Researcher: A leucine on one of the target's helices faces the nanobody, with charged residues around the edges of the site. The target is a carrier domain-containing protein from a Bacteroidota bacterium.

Target sequence: MKAVDPVEFINHIRELLELEDSVEINLDSKHSDIEEWDSLVVLSFMAMVKEEYGVEIGGEDVRKATTLRHFYELISHKPLVNIEKK

Starting nanobody, numbered sequentially along the chain: QVQLQESGGGLVQAGGSLRLSCAASGSTLRNYVFGWYRQAPGKEREFVAGINNLDSTLYADSVKGRFTISRDNDTVYLQMNSLKPEDTAVYYCAAGLHPYYSSERRPAYWGQGTQVTVSS

The predicted pose of the binder on its target:
Amino acid sequence: MKAVDPVEFINHIRELLELEDSVEINLDSKHSDIEEWDSLVVLSFMAMVKEEYGVEIGGEDVRKATTLRHFYELISHKPLVNIEKK
Amino acid sequence: QVQLQESGGGLVQAGGSLRLSCAASGSTLRNYVFGWYRQAPGKEREFVAGINNLDSTLYADSVKGRFTISRDNDTVYLQMNSLKPEDTAVYYCAAGLHPYYSSERRPAYWGQGTQVTVSS
Repeated sequence: MKAVDPVEFINHIRELLELEDSVEINLDSKHSDIEEWDSLVVLSFMAMVKEEYGVEIGGEDVRKATTLRHFYELISHKPLVNIEKK
Repeated sequence: QVQLQESGGGLVQAGGSLRLSCAASGSTLRNYVFGWYRQAPGKEREFVAGINNLDSTLYADSVKGRFTISRDNDTVYLQMNSLKPEDTAVYYCAAGLHPYYSSERRPAYWGQGTQVTVSS
């Protein structure tokens, strides 16, 4: 299990989703309550997780998670994968 | 800006295969996420398969194990095997530079579509 900074994780999600400052999200937020969490957003999220945390998550992992905390915990427990950075 | 053009559609018997191609052109394609969508008559457009810039893939449950998405630089492919009549639809290639949650809910660019017809 690796330490993942929960504040950093939420900030990455805010950047991915281009959320306005007035929109609040936290680990207890459900992704179903986030506007337009669609399949291309999911693909972008998977890329962000792999790039920022070195973890491969799949579509089934995303489908099973209901809150951002579920994603946070999933990332903290998955093994690192090889990523060729630029 | 990105221009997308699909090809490879047609008429095929159930159980057959088709390979769709999506040729993409533009100055910023390397960081794009690509997807295939389809729309059958009288139905909403639905996601079929997608691939991100790190080659991770996502499939709709209805096509898992039968369809395979891949990409080669500026071309995205959809290999469709074991086709069923319910796969009959217009197939669209779509691309997004990044998700549009607060301003746009759909991919930023769409192709014009290619018809796939699967007869029983």

Modeller: That is the target's Leu43, contacted by binder Val33, Asn52 and Leu58. All the structures and changes in binding here are computed, and no measurement confirms them.

Researcher: What about changing the binder's valine 33 to isoleucine and glycine 50 to valine?

Modeller: The pair comes out far behind in the prediction, with no reliable binding pose. Val33 in CDR1 rests on target Leu43, and Gly50 in CDR2 grazes it. Added bulk may crowd that leucine.

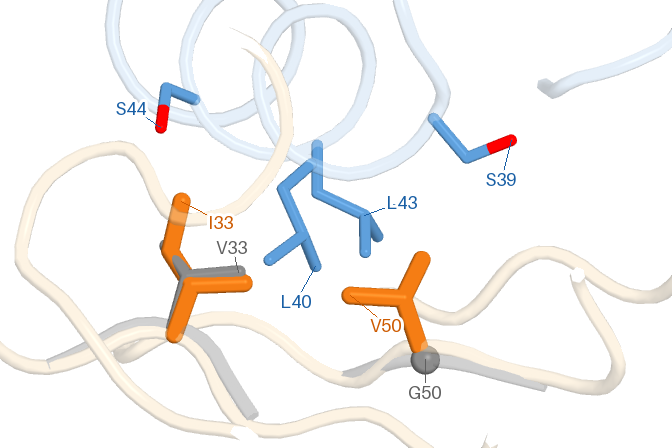
Valine 33 to isoleucine and glycine 50 to valine, overlaid on the earlier pose near target Leu40 and Leu43, with old side chains gray, new ones orange and target residues blue. These views use one predicted model apiece and draw its polar contacts as dashes; the text follows the consensus of the predictions, so the two can differ.

Researcher: Asparagine 52 to tryptophan, with serine 56 to asparagine?

Modeller: Far behind in the prediction, and the pose is uncertain. In CDR2, Asn52 hydrogen-bonds to the target's Leu43 backbone, and Ser56 to its Glu56. Tryptophan may be too large to reproduce the backbone bond.

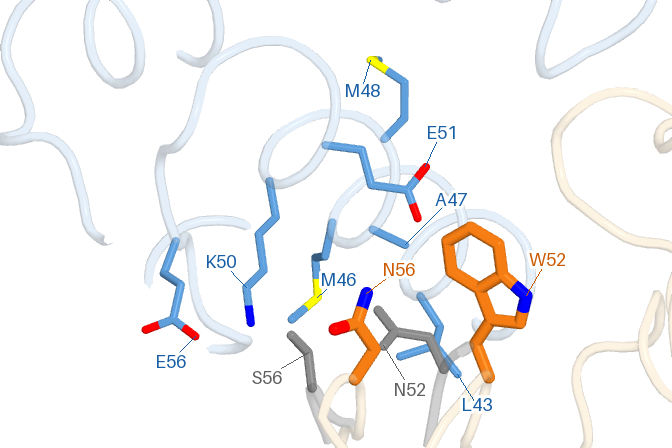
Asparagine 52 to tryptophan and serine 56 to asparagine, near target Leu43, Ala47 and Glu56.

Researcher: Asparagine 52 to aspartate and leucine 54 to asparagine?

Modeller: The prediction puts this far behind, without a dependable pose. Aspartate keeps asparagine's shape but cannot donate a hydrogen bond. Position 54 also gives up a nonpolar side chain lying against target Ala47 and Lys50, so either substitution could be responsible.

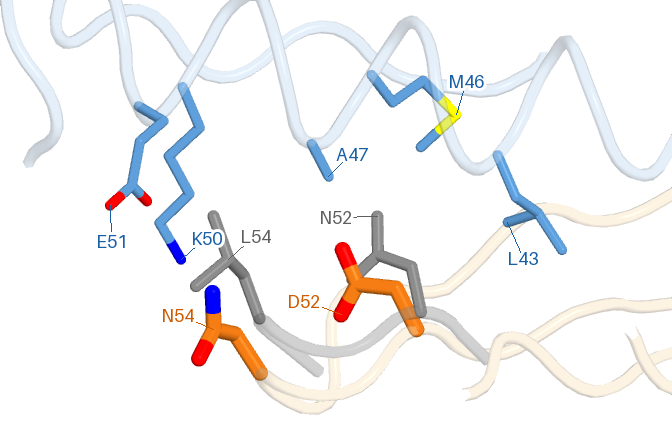
Asparagine 52 to aspartate and leucine 54 to asparagine, near target Leu43, Ala47 and Lys50.

Researcher: Glycine 50 to aspartate, plus proline 99 to arginine?

Modeller: They come out far behind, with no convincing predicted complex. Pro99 in CDR3 sits against target Leu16, Val41 and Ser44. Both substitutions bring charge to largely nonpolar surface, which is probably costly.

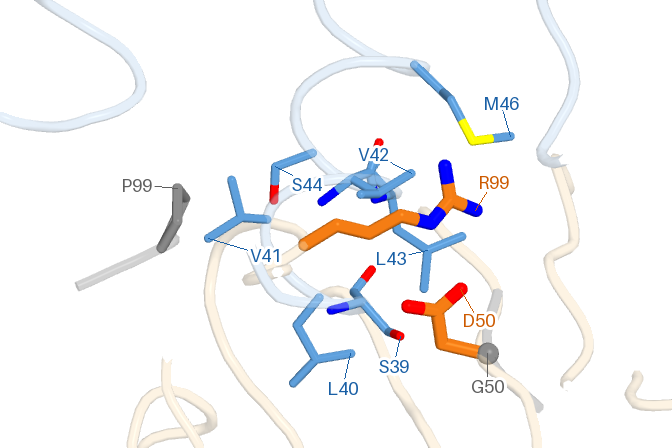
Proline 99 to arginine and glycine 50 to aspartate, overlaid on the earlier pose near target Val41, Leu43 and Ser44.

Researcher: Glycine 35 to histidine and threonine 57 to alanine?

Modeller: About level in the prediction, so the starting design remains the current lead. Where glycine only brushes target Leu40, histidine hydrogen-bonds to target Ser39 and meets Leu43. Position 57 stays peripheral. Binder Arg105 loses its salt bridge to target Glu36, perhaps offsetting the gains.

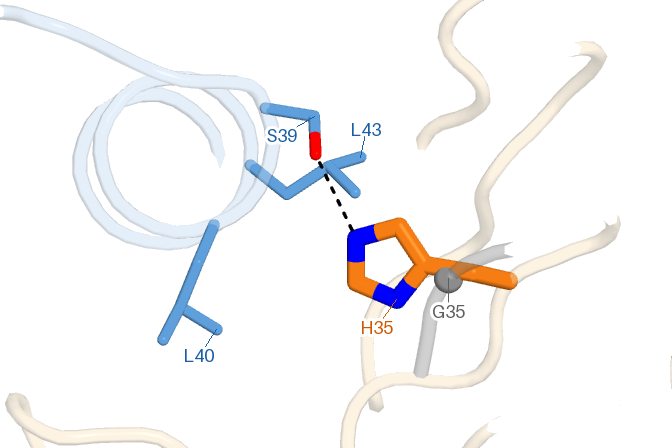
Glycine 35 to histidine, near target Ser39, Leu40 and Leu43.

Researcher: Glycine 50 to leucine with leucine 54 to proline?

Modeller: This variant falls far behind in the prediction and finds no trustworthy pose. Leucine may crowd target Leu43, while proline could distort CDR2 where it meets target Ala47 and Lys50.

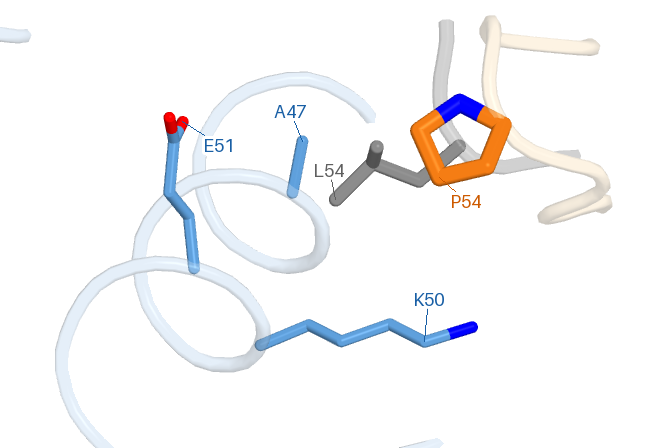
Leucine 54 to proline, overlaid on the earlier pose near target Ala47, Lys50 and Glu51.

Researcher: Asparagine 52 to methionine and arginine 105 to asparagine?

Modeller: Far behind in the prediction, with the placement unresolved. Methionine's side chain cannot donate the bond to the target's Leu43 backbone, and asparagine lacks the charge to pair with its Glu36.

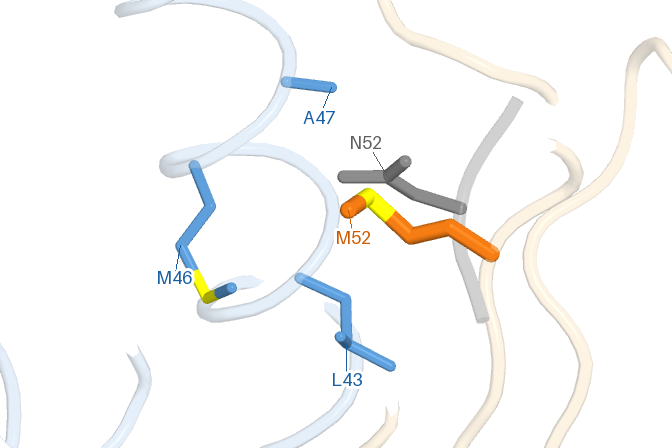
Asparagine 52 to methionine, near target Leu43, Met46 and Ala47.

Researcher: Glycine 50 to leucine, now with serine 102 to glutamine?

Modeller: It comes out far behind, lacking a credible predicted pose. Binder Ser102 hardly reaches target Glu18, so suspicion falls on position 50, where there may be no room for a side chain beside target Leu43.

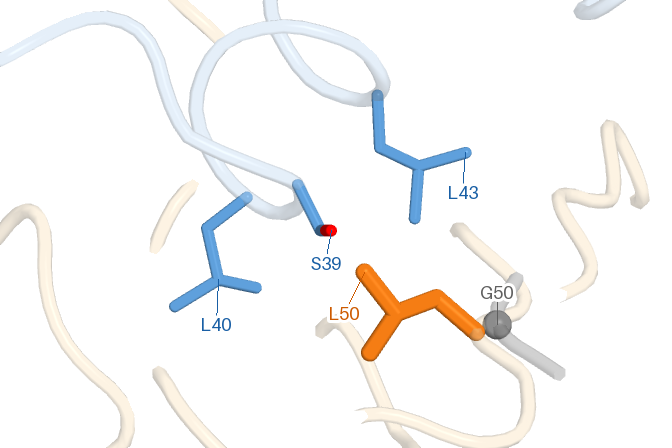
Glycine 50 to leucine, near target Ser39, Leu40 and Leu43.

Researcher: Tyrosine 101 to phenylalanine and arginine 105 to serine?

Modeller: The prediction is essentially unchanged, and neither is kept. Neither ring at 101 holds a steady contact. Serine gives up the salt bridge to target Glu36 and just grazes Glu18. That bridge looks dispensable, pointing to position 52 in the earlier methionine round.

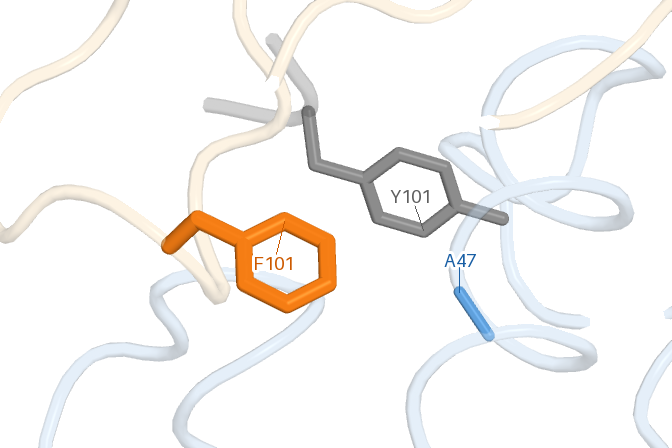
Tyrosine 101 to phenylalanine, with the old binder overlaid on the new pose near target Ala47.

Researcher: Asparagine 53 to phenylalanine and leucine 54 to tyrosine?

Modeller: These come out ahead in the prediction and are carried into the current lead. Asn53 only skims target Ala47, whereas phenylalanine lies against it and Lys85, and bonds backbone to backbone with Lys86. Tyrosine keeps leucine's contacts, extends to target Ile83, Glu84 and Lys85, and hydrogen-bonds to Glu51. Broad rings seem to suit this mix of nonpolar surface and long charged side chains.

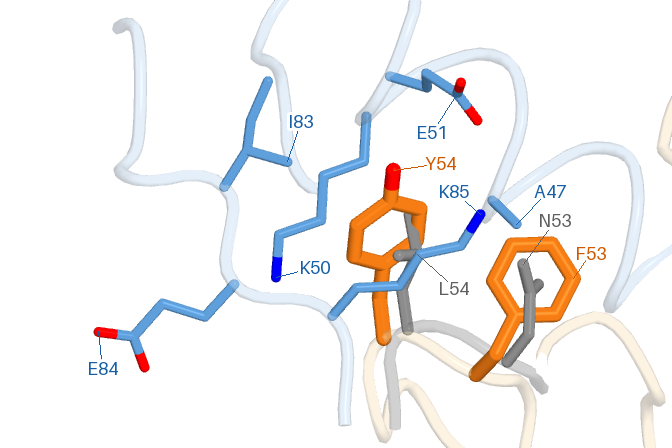
Leucine 54 to tyrosine and asparagine 53 to phenylalanine, near target Ala47, Glu51, Ile83 and Lys85.

Researcher: Arginine 30 to tyrosine and asparagine 52 to phenylalanine?

Modeller: Far behind the current lead in the prediction, with no settled pose. Binder Arg30 merely brushes target Lys85, so losing Asn52's bond to the target backbone is the likelier cause.

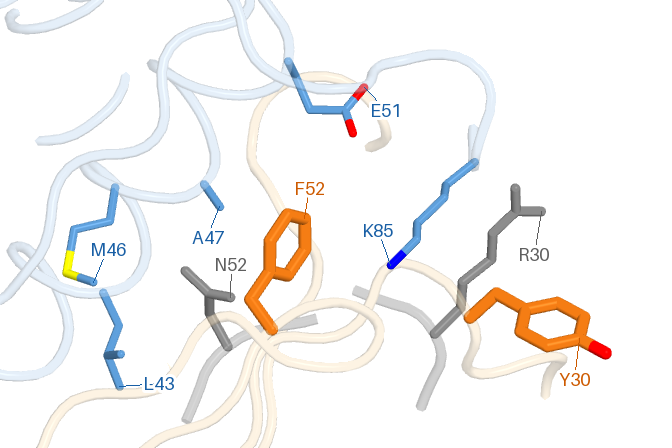
Asparagine 52 to phenylalanine and arginine 30 to tyrosine, near target Leu43, Ala47 and Lys85.

Researcher: Aspartate 55 to glycine and tyrosine 100 to tryptophan?

Modeller: This comes out behind in the prediction. Glycine forfeits a salt bridge to target Lys86. In the current lead, Tyr100 nestles among target Glu15, Leu16 and Met48, hydrogen-bonding to His12 and Glu52. Tryptophan, bulkier and without the hydroxyl, keeps no stable contact.

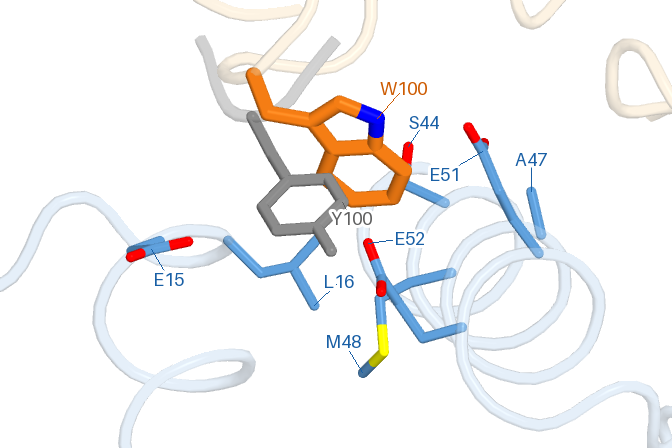
Tyrosine 100 to tryptophan, near target Glu15, Leu16, Met48 and Glu52.

Researcher: Asparagine 31 to tyrosine and glycine 96 to methionine?

Modeller: The prediction places them ahead, and both join the current lead. Tyrosine loses asparagine's hydrogen bond to target Lys85, but methionine reaches target Leu40 and Val41, where glycine makes no lasting contact. Binder His98 also gains a bond to target Ser44. Covering nonpolar surface plausibly helps, though neither substitution is tested alone.

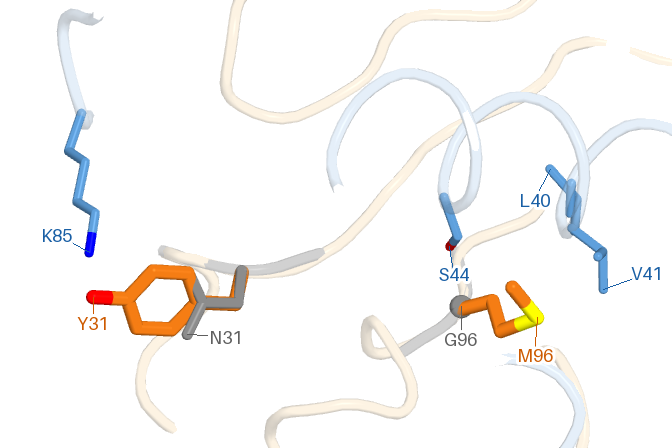
Glycine 96 to methionine and asparagine 31 to tyrosine, near target Leu40, Val41 and Lys85.

Researcher: Proline 107 to phenylalanine and alanine 108 to aspartate?

Modeller: Ahead in the prediction, so the current lead takes both. Their own contacts don't explain it: 107 has no steady partner before or after, and 108 only skirts target Leu40. CDR3 may be shifting, since binder Arg106 gains a salt bridge to target Asp38 and a backbone bond to Glu18.

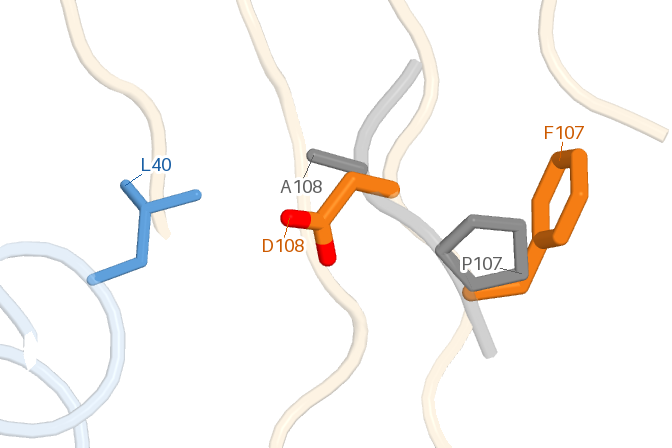
Alanine 108 to aspartate and proline 107 to phenylalanine, near target Leu40.

Researcher: Arginine 30 to serine with aspartate 55 to glycine?

Modeller: They come out roughly even in the prediction and are not kept. Arg30 only grazes the target's Lys85 and Lys86, and Asp55 has already lost its salt bridge in this lead, so there seems little to lose.

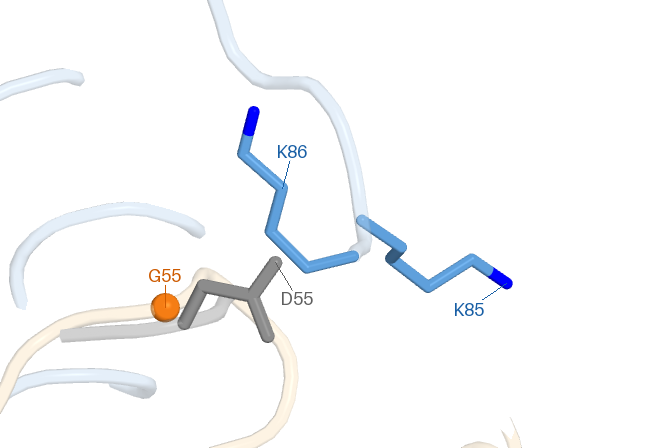
Aspartate 55 to glycine, near target Lys85 and Lys86.

Researcher: Glycine 35 to serine and phenylalanine 53 to isoleucine?

Modeller: The prediction leaves this behind. Serine, like glycine, scarcely meets target Leu40, and isoleucine loosens the contact with Ala47. Binder Val33 and Tyr37 also lose their hold on target Leu40, which may contribute.

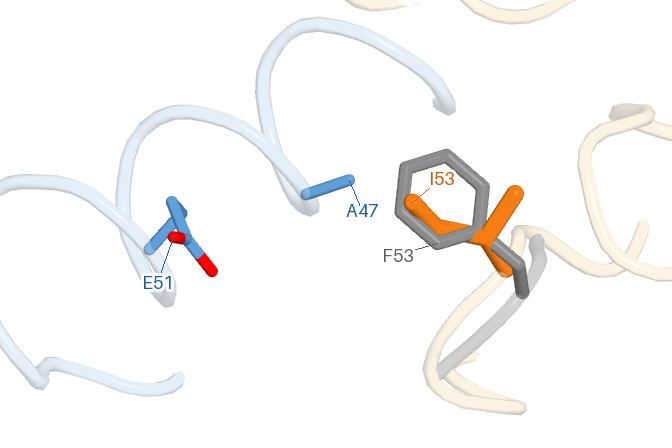
Phenylalanine 53 to isoleucine, near target Ala47 and Glu51.

Researcher: Phenylalanine 53 to asparagine and serine 56 to isoleucine?

Modeller: About level in the prediction, and the current lead stays. Asparagine loosens the contact with target Ala47, while isoleucine trades serine's hydrogen bond for close contact with target Met46 and Glu56. The effects may cancel, or Phe53 may matter little.

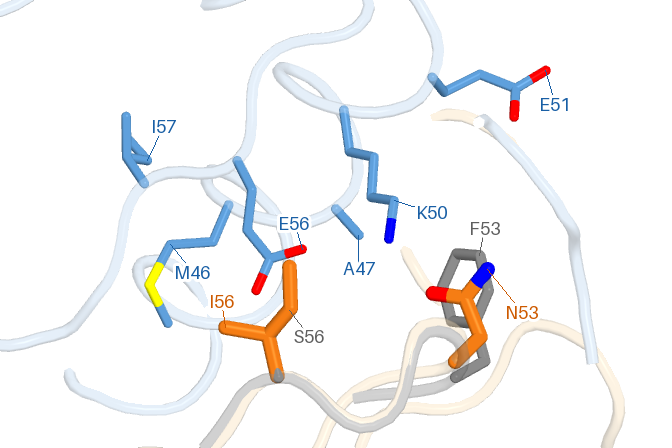
Serine 56 to isoleucine and phenylalanine 53 to asparagine, near target Met46, Ala47 and Glu56.

Researcher: Tyrosine 54 to leucine and aspartate 108 to alanine?

Modeller: These reversions come out behind in the prediction. Leucine keeps much of the packing and makes a backbone bond to target Lys50, but loses the Glu51 hydrogen bond and the Lys85 contact. Position 108 stays marginal, so tyrosine's loss is the more visible explanation.

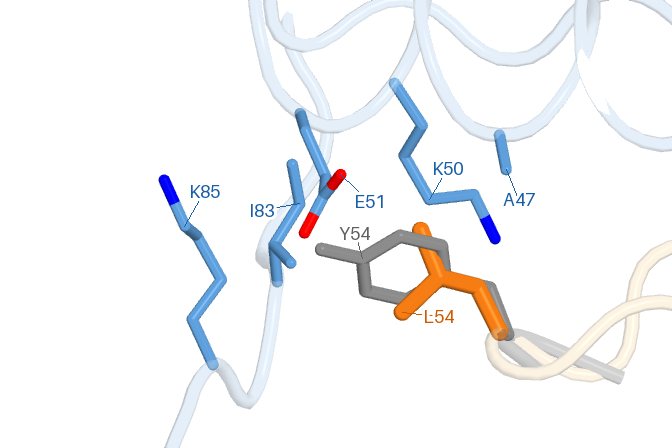
Tyrosine 54 to leucine, near target Lys50, Glu51, Ile83 and Lys85.

Researcher: Which design is best overall?

Modeller: The one carrying Tyr31, Phe53, Tyr54, Met96, Phe107 and Asp108. It comes out far ahead of the start in the prediction, with a confidently modelled interface.

Its sequence: QVQLQESGGGLVQAGGSLRLSCAASGSTLRYYVFGWYRQAPGKEREFVAGINFYDSTLYADSVKGRFTISRDNDTVYLQMNSLKPEDTAVYYCAAMLHPYYSSERRFDYWGQGTQVTVSS

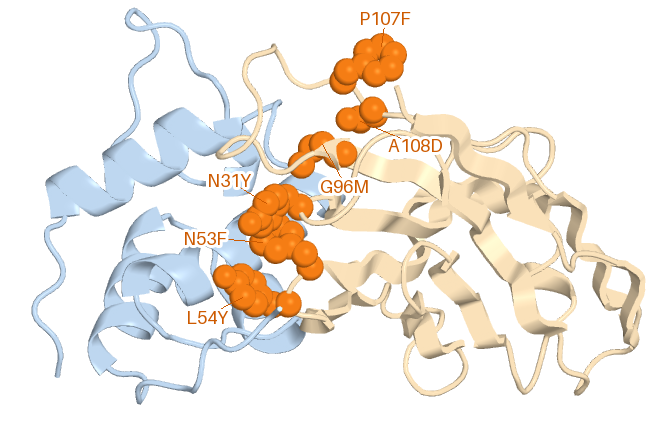
The final complex, with the target pale blue, the binder pale orange and the substituted side chains as orange spheres.

Researcher: What does this target want from a binder?

Modeller: The predictions favor nonpolar cover for the target's Leu40 and Leu43, supplied by binder Val33, Tyr37, Leu58 and Met96, with Pro99 against target Leu16. They favor asparagine at binder position 52, bonding to the helix backbone, and glycine at 50. Tyrosines suit 54 and 100, combining broad packing with hydrogen bonds to target Glu51 and His12, respectively. At the acidic rim, binder Lys64, Arg105 and Arg106 pair with target Glu60, Glu20 and Asp38, though Arg105 appears replaceable.

Since substitutions come in pairs, individual effects remain inferences. Still, the predictions argue against replacing binder Gly50 or Asn52, putting tryptophan at 100, or bringing charge onto the target's nonpolar centre.